Reading a nanobody interface on a winged helix-turn-helix domain

The binder in this tutorial covers a patch formed by two helices of its target, the loop after the first of them, and the tail at the target's C-terminal end. The patch is mixed: greasy and aromatic side chains lie among acidic and basic ones. The target is an ArnR1-like winged helix-turn-helix domain-containing protein from Thermoprotei, and the binder is a nanobody, a single antibody domain. Every structure described here, and every stated effect on binding, came from a prediction model and not from a laboratory test.

Target sequence: MDKRSNSISIDLNVIFRILDVISDQQPHIVNEITAKAGLSKATAVKYIPLLELLGLVEIRGRKPKRVLITEKGLRIYTEMLKLYGLLGIQVP
Starting binder sequence: QVQLQESGGGLVQAGGSLRLSCAASGRTLSNRPRGWYRQAPGKERELVATILPRGYTDYADSVRGRFTIARDNAKNTVYLQMNSLNPEDTAVYYCNAYVRNDDSGGLIFYWGQGTQVTVSS

The predicted pose of the binder on its target:
Amino acid sequence: MDKRSNSISIDLNVIFRILDVISDQQPHIVNEITAKAGLSKATAVKYIPLLELLGLVEIRGRKPKRVLITEKGLRIYTEMLKLYGLLGIQVP
Amino acid sequence: QVQLQESGGGLVQAGGSLRLSCAASGRTLSNRPRGWYRQAPGKERELVATILPRGYTDYADSVRGRFTIARDNAKNTVYLQMNSLNPEDTAVYYCNAYVRNDDSGGLIFYWGQGTQVTVSS
């Protein structure tokens, strides 16, 4: 069995894009996040639960679920802003 | 697009204060992160301070407690109050803004031209 089937591949830019949308510390529904972050629905379905598991977001309610950034999420987001700003990277 | 203009730099004695301003035009940035970076001669550019839309701030350790970042959304402007300046603060100070491309969701960084701060002993 390929050992890669037992690992998690994480795209940090996807995490950054989601955190950027919710960085205003307001609740956002998932469809709004996918649209503003430029992500497919499949990508958002994969990443938003991961962000909750990592403690970067909090999910409230049902129908619709609302996503809020946590204090840890804000700290991670500002570190990523610093990194991208120092590198001068523009993400299309 | 977005244009950023720094002002308020200059020559100041050690222990003094300066207030830098960064006015943005072309787009309202009230819901976007804003920041200040600096670059001393022969050194890498470094983050000084960041402010998020609802007032969350972060500072480099070397300036914490001495510098304060603030925003005035009505003027589309961000400020850096620099107190207790020392010669190690001598640098060109750049503001930046981080903007989302509405079409793709991609992200664009804008930089100002920089303003010189020189702290003499």

Residues are numbered sequentially along each chain, so the nanobody numbers follow no antibody scheme. In the starting model, the binder's first loop placed Arg32 in a salt bridge with target Asp20 and Pro33 against target Leu81. In its second loop, Leu52 and Tyr56 covered the target helix around Leu74, Tyr77 and Thr78, Arg54 lay against target Asp24, and Asp58 sat close to target Glu79, a like charge. In its third loop, Tyr98 and Leu107 met target Phe16, Arg100 paired with target Asp20, and Phe109 rested on target Tyr84, Gly85 and Ile89. Each variant below was compared with the baseline, the best design up to that point.

The first variant combined Arg54→Gly in the second loop with Ile108→Val in the third. Owing to these replacements, the complex was predicted to strengthen, and the variant became the new baseline. Gly54 kept only marginal contact with target Ser23, Asp24 and Gln25, while the neighboring Pro53 now lay against Asp24. Val108 rested on target Gln90, which Ile108 had only grazed. Arg100 gave up its salt bridge with Asp20. Removing the bulky arginine may have made room for Pro53, but the two replacements were not separated.

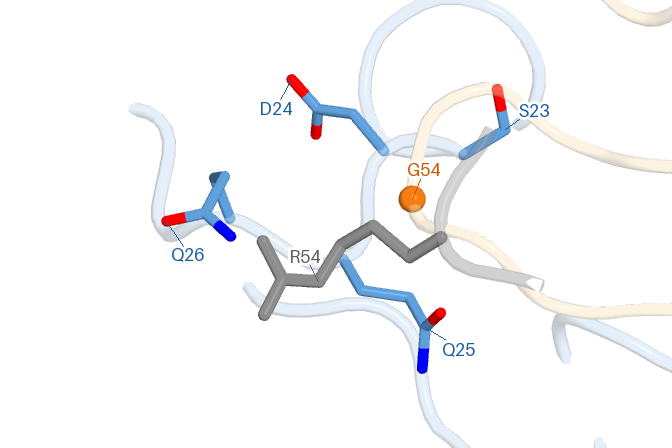
Close-up of binder Arg54→Gly, with the old side chain in gray, the new residue in orange and target residues Ser23, Asp24, Gln25 and Gln26 in blue. Here and below, any dashes link polar atoms that lie close in one sampled model; the text counts only contacts that most of the models share.

Next came Gly54→Lys with Arg100→Ile. In this variant, the interaction with the target was predicted to be greatly weakened, so the baseline stood. Lys54 did reach target Asp24, but Pro53 lost its hold there. At position 100, the arginine side chain had been hydrogen-bonded to the backbone of target Lys36; Ile100 came only marginally near Asp20. Isoleucine has no charge or hydrogen-bonding group to offer in arginine's place, which may account for part of the loss.

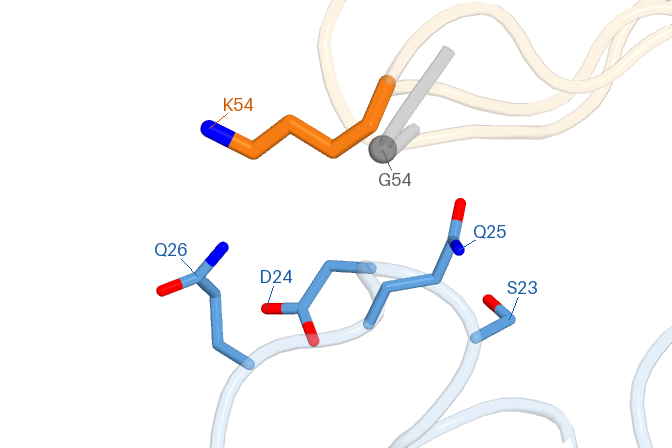
Close-up of binder Gly54→Lys beside target residues Ser23, Asp24, Gln25 and Gln26.

The following variant paired Tyr56→Gly and Asp58→Ser, both in the second loop. Think of the pair as a large predicted downgrade to binding; it was set aside. Tyr56 had lain against target Leu74 and Thr78, whereas Gly56 made no steady contact. Ser58 removed the like charge near Glu79 but only grazed Thr78. A regained salt bridge between Arg100 and Asp20 did not compensate. Glycine has no side chain with which to cover the helix, a likely contributor.

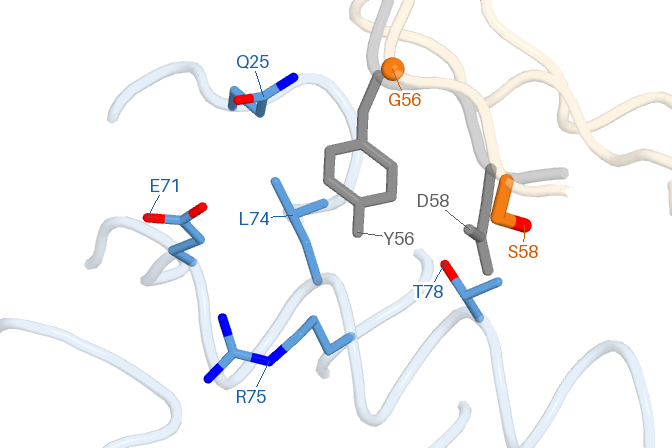
Close-up of binder Tyr56→Gly and Asp58→Ser near target residues Gln25, Glu71, Leu74, Arg75 and Thr78.

Leu52→Ile was then joined to Tyr56→Gln. For this variant, predicted affinity for the target fell relative to the baseline, which was kept. Ile52 held on to target Tyr77 but not Thr78, and Gln56 only skimmed Gln25 and Leu74. New salt bridges appeared, from Asp58 to target Lys82 and from Arg100 to Asp20, while Tyr98 lost Phe16 and Phe109 lost Tyr84. Glutamine is polar and has no aromatic ring, so it probably suited greasy Leu74 less well than tyrosine did.

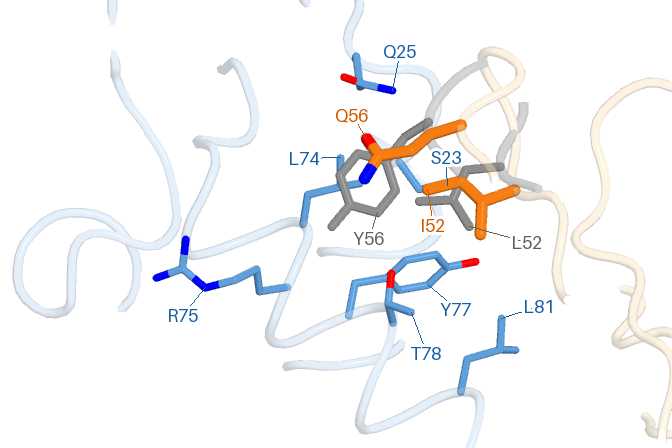
Close-up of binder Leu52→Ile and Tyr56→Gln around target residues Ser23, Gln25, Leu74, Arg75, Tyr77, Thr78 and Leu81.

Pro53→Gln came together with Val108→Ile, which restored the starting residue at 108. The variant, set against the baseline, was predicted to be a far weaker binder of the target and went no further. Yet the edited positions changed little: Gln53 still met Asp24, though not Ser23, and Ile108 still rested on Gln90. Elsewhere, Tyr98 lost Phe16 and Phe109 lost Gly85, while Arg100 regained its salt bridge with Asp20. The lost aromatic packing may have mattered, but these contacts do not fully explain so large a drop.

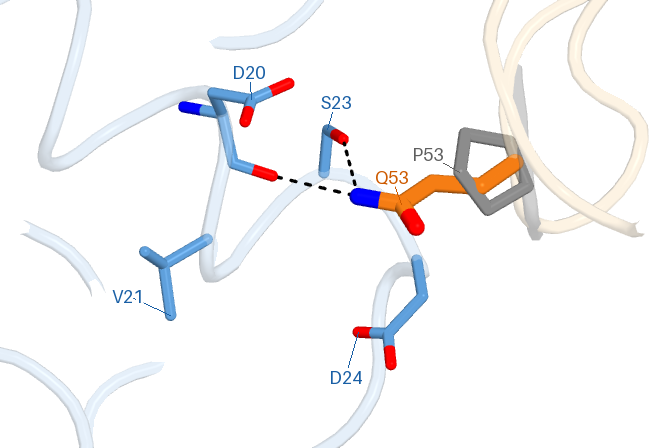
Close-up of binder Pro53→Gln beside target residues Asp20, Val21, Ser23 and Asp24.

Scored next: Leu52→Ile with Gly55→Arg. Predicted verdict: loss, with the baseline unchanged. Ile52 lay against target Leu74 and Tyr77 but gave up Thr78. Gly55 had only grazed Gln25, and Arg55 found no steady partner at all. Salt bridges from Asp58 to Lys82 and from Arg100 to Asp20 formed without rescuing the design. A large, charged side chain with nothing to pair with was probably a poor trade for a small glycine.

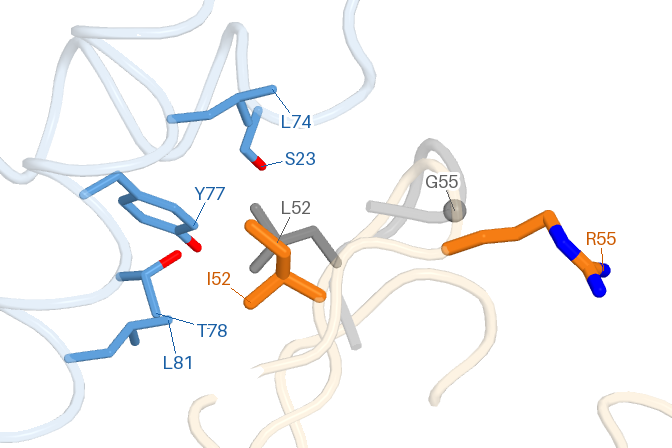
Close-up of binder Leu52→Ile and Gly55→Arg near target residues Ser23, Leu74, Tyr77, Thr78 and Leu81.

Tyr56→Ser and Leu107→Phe were tried as a pair. Owing to them, the complex was predicted to weaken greatly, and the baseline stayed in place. Ser56 kept only a marginal contact with Gln25. Phe107 lay against target Phe16 and Asp20, but the backbone-to-backbone hydrogen bond between position 107 and target Val91 was gone. Serine is probably too small to replace tyrosine's cover over Leu74 and Thr78; how much Phe107 contributed cannot be told from this pair.

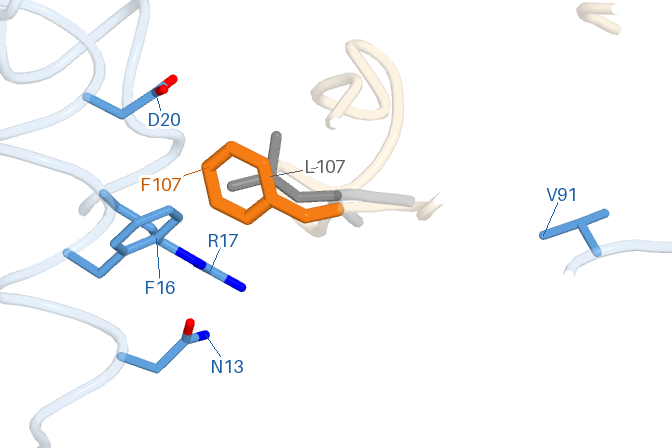
Close-up of binder Leu107→Phe among target residues Asn13, Phe16, Arg17, Asp20 and Val91.

Tyr56→Gly returned, this time with Leu107→Ile. In this variant, the interaction with the target was predicted to be greatly weakened, and the design was dropped. Gly56 again made no steady contact. Ile107 met Phe16 and Tyr84 but lacked the backbone hydrogen bond to Val91. Asp58 gained a salt bridge with Lys82, to no evident benefit. The empty space left by glycine again seems a likely part of the cause, although it had a partner edit in both trials.

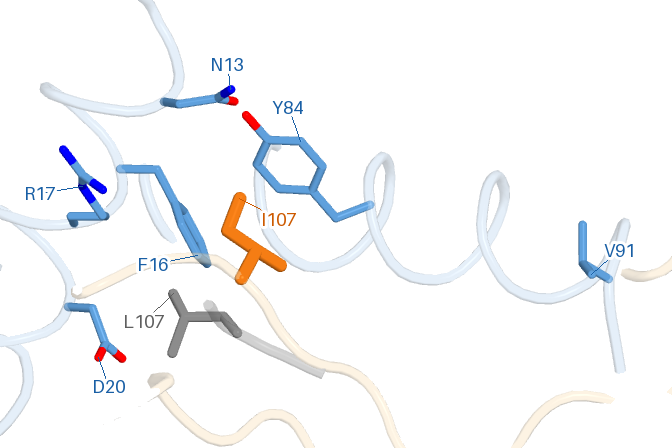
Close-up of binder Leu107→Ile among target residues Asn13, Phe16, Arg17, Asp20, Tyr84 and Val91.

The next pair was Asp58→Thr and Arg100→Trp. Think of it as a neutral edit for binding, as predicted; the existing baseline was retained. Thr58 lay against target Thr78 and took away the negative charge near Glu79. Trp100 rested on target Arg17 but lost arginine's hydrogen bond to the Lys36 backbone. Leu107 gained Tyr84, while Tyr37, in the framework, lost Leu86. The gains and losses may simply have offset each other.

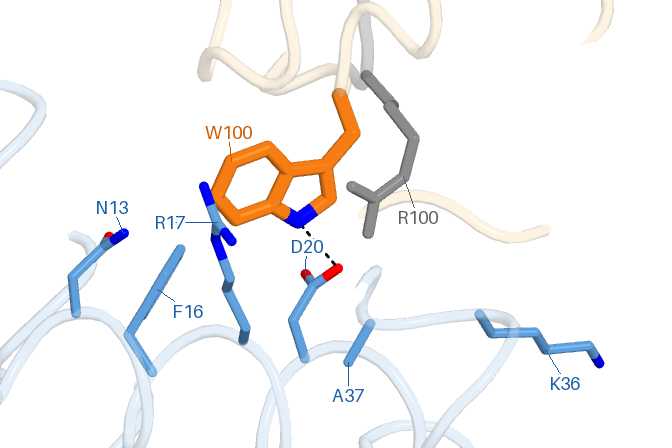
Close-up of binder Arg100→Trp near target residues Asn13, Phe16, Arg17, Asp20, Lys36 and Ala37.

Gly55→Tyr and Tyr56→Leu together moved the aromatic ring one position along the second loop. For this variant, predicted affinity for the target fell relative to the baseline, which remained in use. Neither new side chain made steady contact. Leu52 lost Tyr77 and Pro53 lost Asp24, though Asp58 and Arg100 formed salt bridges with Lys82 and Asp20. A ring at 55 apparently could not stand in for one at 56.

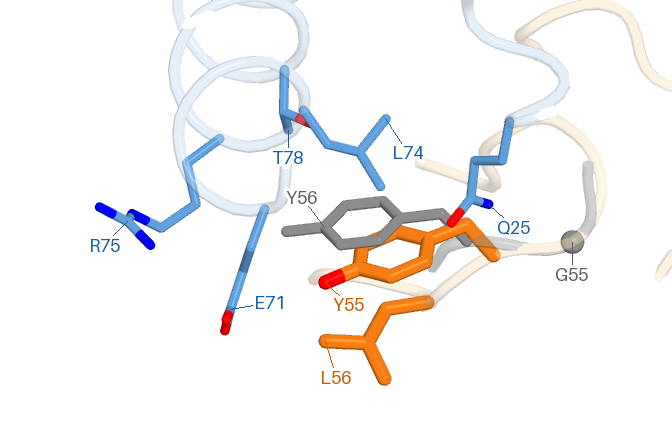
Close-up of binder Gly55→Tyr and Tyr56→Leu near target residues Gln25, Glu71, Leu74, Arg75 and Thr78.

Gly54→Tyr was combined with Arg100→Ser. The variant, set against the baseline, was predicted to be a far weaker binder of the target and was not kept. Tyr54 lay against Asp24, but Ser100 had no steady contact where arginine had bonded to the Lys36 backbone. Asp58 picked up a salt bridge with Lys82. Serine is much shorter than arginine, which may explain the contact lost at 100.

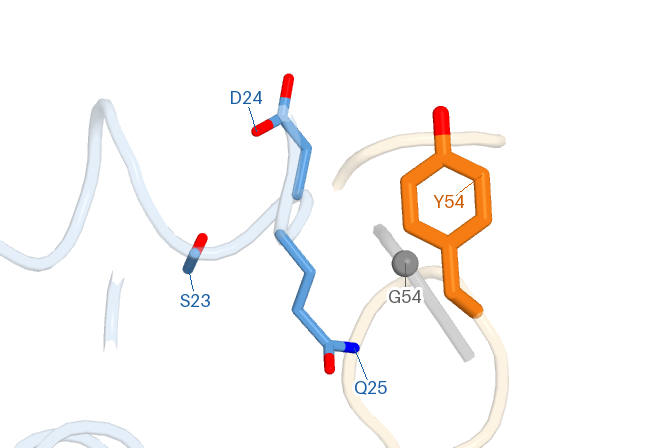
Close-up of binder Gly54→Tyr beside target residues Ser23, Asp24 and Gln25.

Scored next: Asp58→Val with Leu107→Phe. Predicted verdict: gain, and this became the new baseline. Val58 lay against target Thr78 in place of an aspartate facing Glu79. Phe107 covered Phe16, Arg17 and Asp20 but lost the backbone hydrogen bond to Val91. Tyr56 gained a hydrogen bond to target Glu71, while Arg100 came near Arg17, a like charge. Relief of the repulsion at Glu79 is a plausible reason, though the pair was not split.

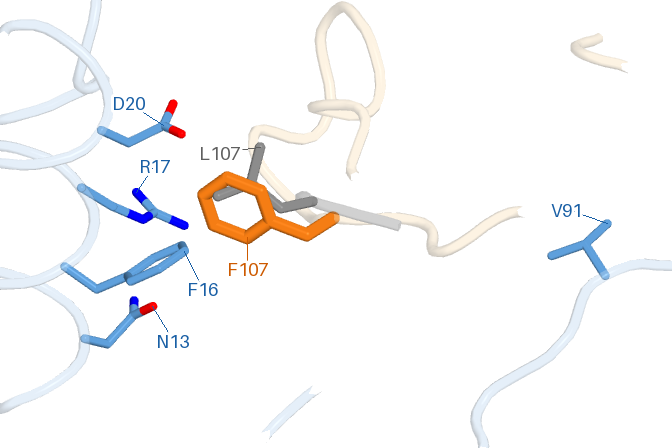
Close-up of binder Leu107→Phe among target residues Asn13, Phe16, Arg17, Asp20 and Val91.

Leu52→Ile was tested again, now beside Gly105→Leu. Owing to this pair, the complex was predicted to weaken, so the baseline held. Ile52 kept both Tyr77 and Thr78. At 105, the glycine's backbone had been hydrogen-bonded to target Arg17; Leu105 lay against Gly38 instead. The loss of that polar contact is one possible reason, since the greasy contact that replaced it did not make up the difference.

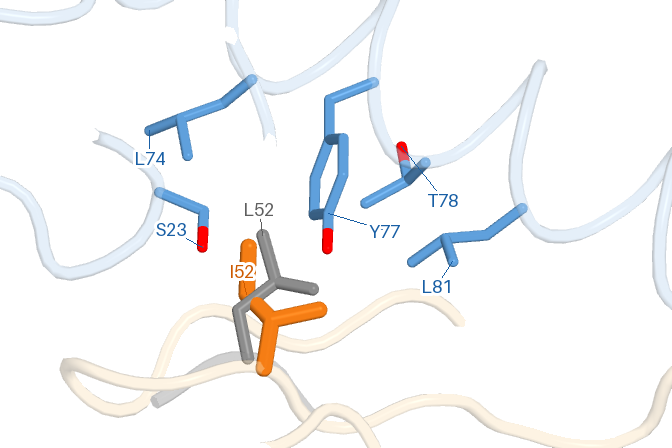
Close-up of binder Leu52→Ile near target residues Ser23, Leu74, Tyr77, Thr78 and Leu81.

Two third-loop replacements followed, Asn96→Gly and Tyr110→Phe. In this variant, the interaction with the target was predicted to be weakened, and the baseline was left as it was. Position 96 had no steady target contact before or after. Tyr110 had rested on target Val91, but Phe110 did not, and Phe109 lost Tyr84. Phenylalanine differs from tyrosine only in lacking the hydroxyl, so that group may help hold position 110 in place.

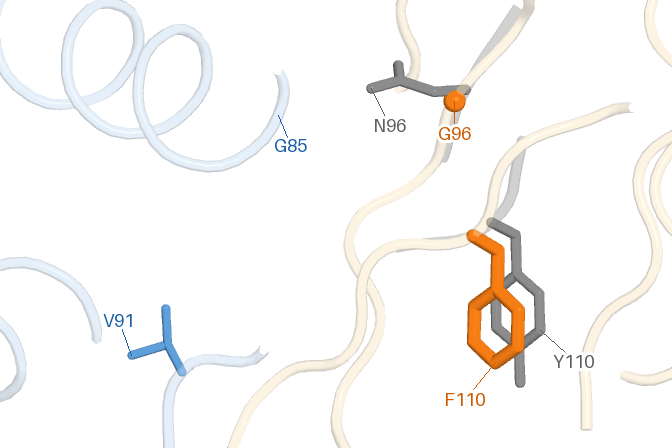
Close-up of binder Asn96→Gly and Tyr110→Phe near target residues Gly85 and Val91.

Tyr98→Leu was paired with Phe107→Leu, which returned 107 to its starting residue. Think of the pair as a large predicted upgrade to binding; it became the new baseline. Leu98 kept Phe16 and Leu81 but gave up Tyr84. Leu107 kept Phe16, Arg17 and Asp20 and recovered the backbone hydrogen bond to Val91. Nearby, Pro33 reached Tyr77 and framework Arg45 reached Leu86. Two smaller side chains may have let the surfaces settle closer, but neither replacement can take the credit alone.

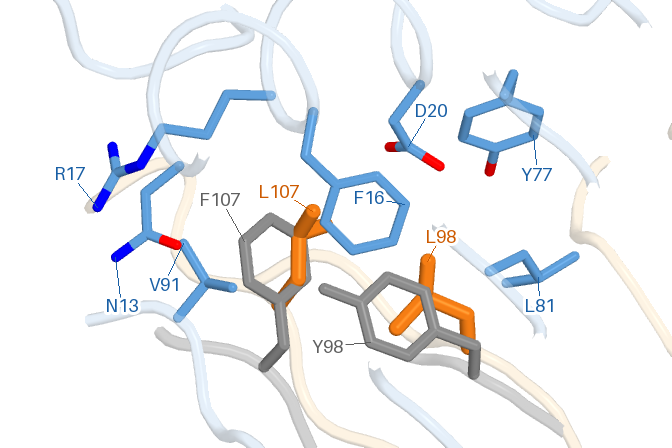
Close-up of binder Tyr98→Leu and Phe107→Leu among target residues Asn13, Phe16, Arg17, Asp20, Tyr77, Leu81 and Val91.

Tyr56→Leu was then tried with Ser104→Asn. For this variant, predicted affinity for the target fell relative to the baseline, which was kept. Leu56 only grazed Gln25 and Leu74 and lost the hydrogen bond to Glu71. The backbone hydrogen bond from Ser104 to Arg17 also disappeared, and Leu52 lost Thr78. Leucine is greasy but cannot form a side-chain hydrogen bond, a probable handicap beside Glu71.

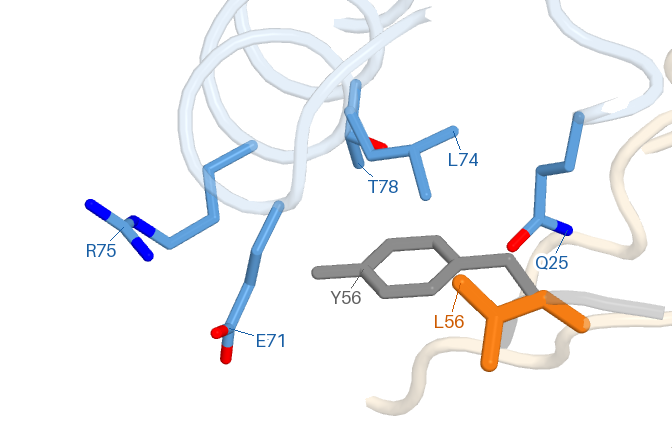
Close-up of binder Tyr56→Leu near target residues Gln25, Glu71, Leu74, Arg75 and Thr78.

Pro53→Ala was joined to Leu107→Phe. The variant, set against the baseline, was predicted to be a weaker binder of the target and was set aside. Ala53 still met Asp24, and Phe107 kept all its predecessor's contacts, including the backbone hydrogen bond, while adding Val91 packing. The losses lay elsewhere: Pro33 left Tyr77 and Arg45 left Leu86. The bulkier phenylalanine may have disturbed these neighbors, though Ala53 could also have played a part.

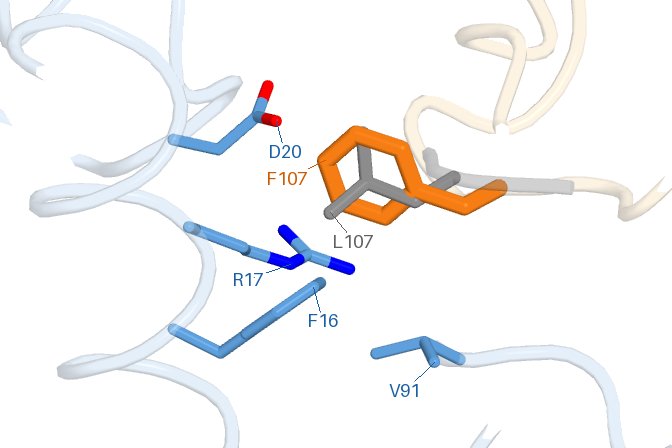
Close-up of binder Leu107→Phe among target residues Phe16, Arg17, Asp20 and Val91.

Scored next: Thr50→Ile with Leu107→Ile. Predicted verdict: a large loss, leaving the baseline unchanged. Ile50 gained contact with target Leu81. Ile107, however, kept only Phe16, losing Arg17, Asp20 and the backbone hydrogen bond to Val91; Arg45 and Val108 lost their contacts too. Isoleucine and leucine are both greasy and equal in size, so the different branching of the side chain may be what mattered at 107.

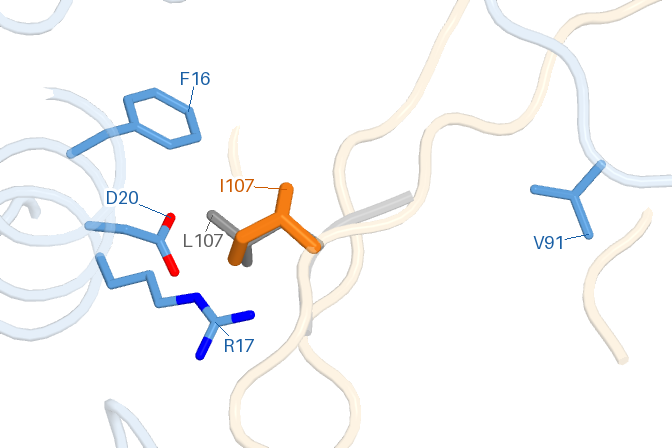
Close-up of binder Leu107→Ile among target residues Phe16, Arg17, Asp20 and Val91.

Ser104→Tyr was combined with Phe109→Leu. Owing to these replacements, the complex was predicted to weaken, and the baseline stood. Tyr104 only skimmed Arg17, without the backbone hydrogen bond. Phe109 had covered Leu81, Tyr84 and Gly85, while Leu109 kept only Tyr84. Pro33 lost Leu81 and Arg45 lost Leu86. Leucine is smaller and lacks an aromatic ring, which probably reduced the cover at 109.

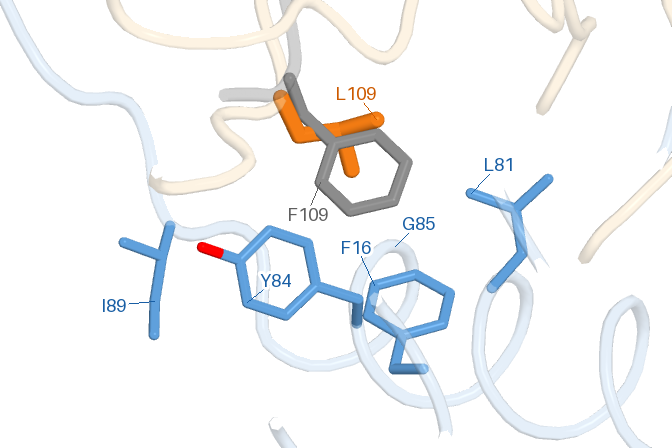
Close-up of binder Phe109→Leu near target residues Phe16, Leu81, Tyr84, Gly85 and Ile89.

The best design overall was therefore the variant that joined Tyr98→Leu to Phe107→Leu. It differs from the start by Arg54→Gly, Asp58→Val, Tyr98→Leu and Ile108→Val, and is predicted to bind far better.

Final binder sequence: QVQLQESGGGLVQAGGSLRLSCAASGRTLSNRPRGWYRQAPGKERELVATILPGGYTVYADSVRGRFTIARDNAKNTVYLQMNSLNPEDTAVYYCNALVRNDDSGGLVFYWGQGTQVTVSS

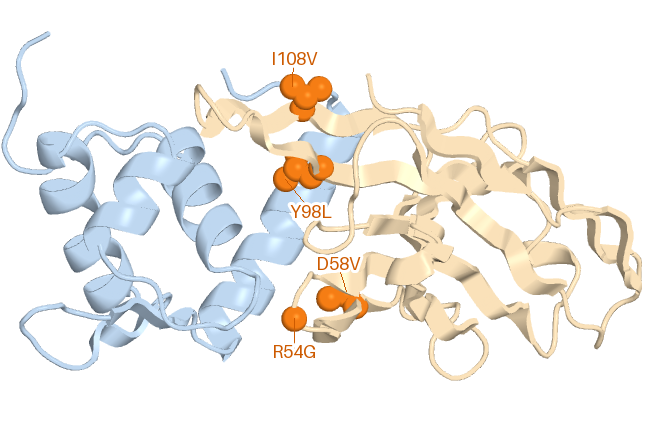
The whole final complex, with the target in pale blue, the binder in pale orange and the side chains that differ from the start as orange spheres.

What does this target want from a binder? The predictions favor tyrosine at 56, where a ring can cover Leu74 and Thr78 and the side chain can hydrogen-bond to Glu71. Glycine, serine, glutamine and leucine all came with losses there, though always alongside another edit. At 58, next to Glu79, a small uncharged side chain that meets Thr78 looks preferable to aspartate: valine came with a gain and threonine with no change, while serine fell alongside the loss of Tyr56. Salt bridges from Asp58 to Lys82 appeared only in variants that lost.

Around Phe16, leucine at 98 and 107 is favored, with 107 also bonded through its backbone to Val91. Phenylalanine at 107 gave mixed results, and isoleucine came with large losses. At 109, the predictions favor a broad aromatic side chain over Leu81, Tyr84 and Gly85. Position 100 seems to want arginine, which pairs with Asp20 in the final model; tryptophan was tolerated in one pairing, while isoleucine and serine came with large losses.

Near Asp24, the predictions favor glycine at 54 beside proline at 53, and glycine at 55, where larger side chains found no partner. Leucine at 52 is the safer choice, since isoleucine lost in every pairing, even when its contacts survived. The backbone contacts of 104 and 105 with Arg17 also seem worth protecting. Above all, a new salt bridge is no substitute for good cover of the greasy helix face: several variants gained one and were still predicted to bind less well.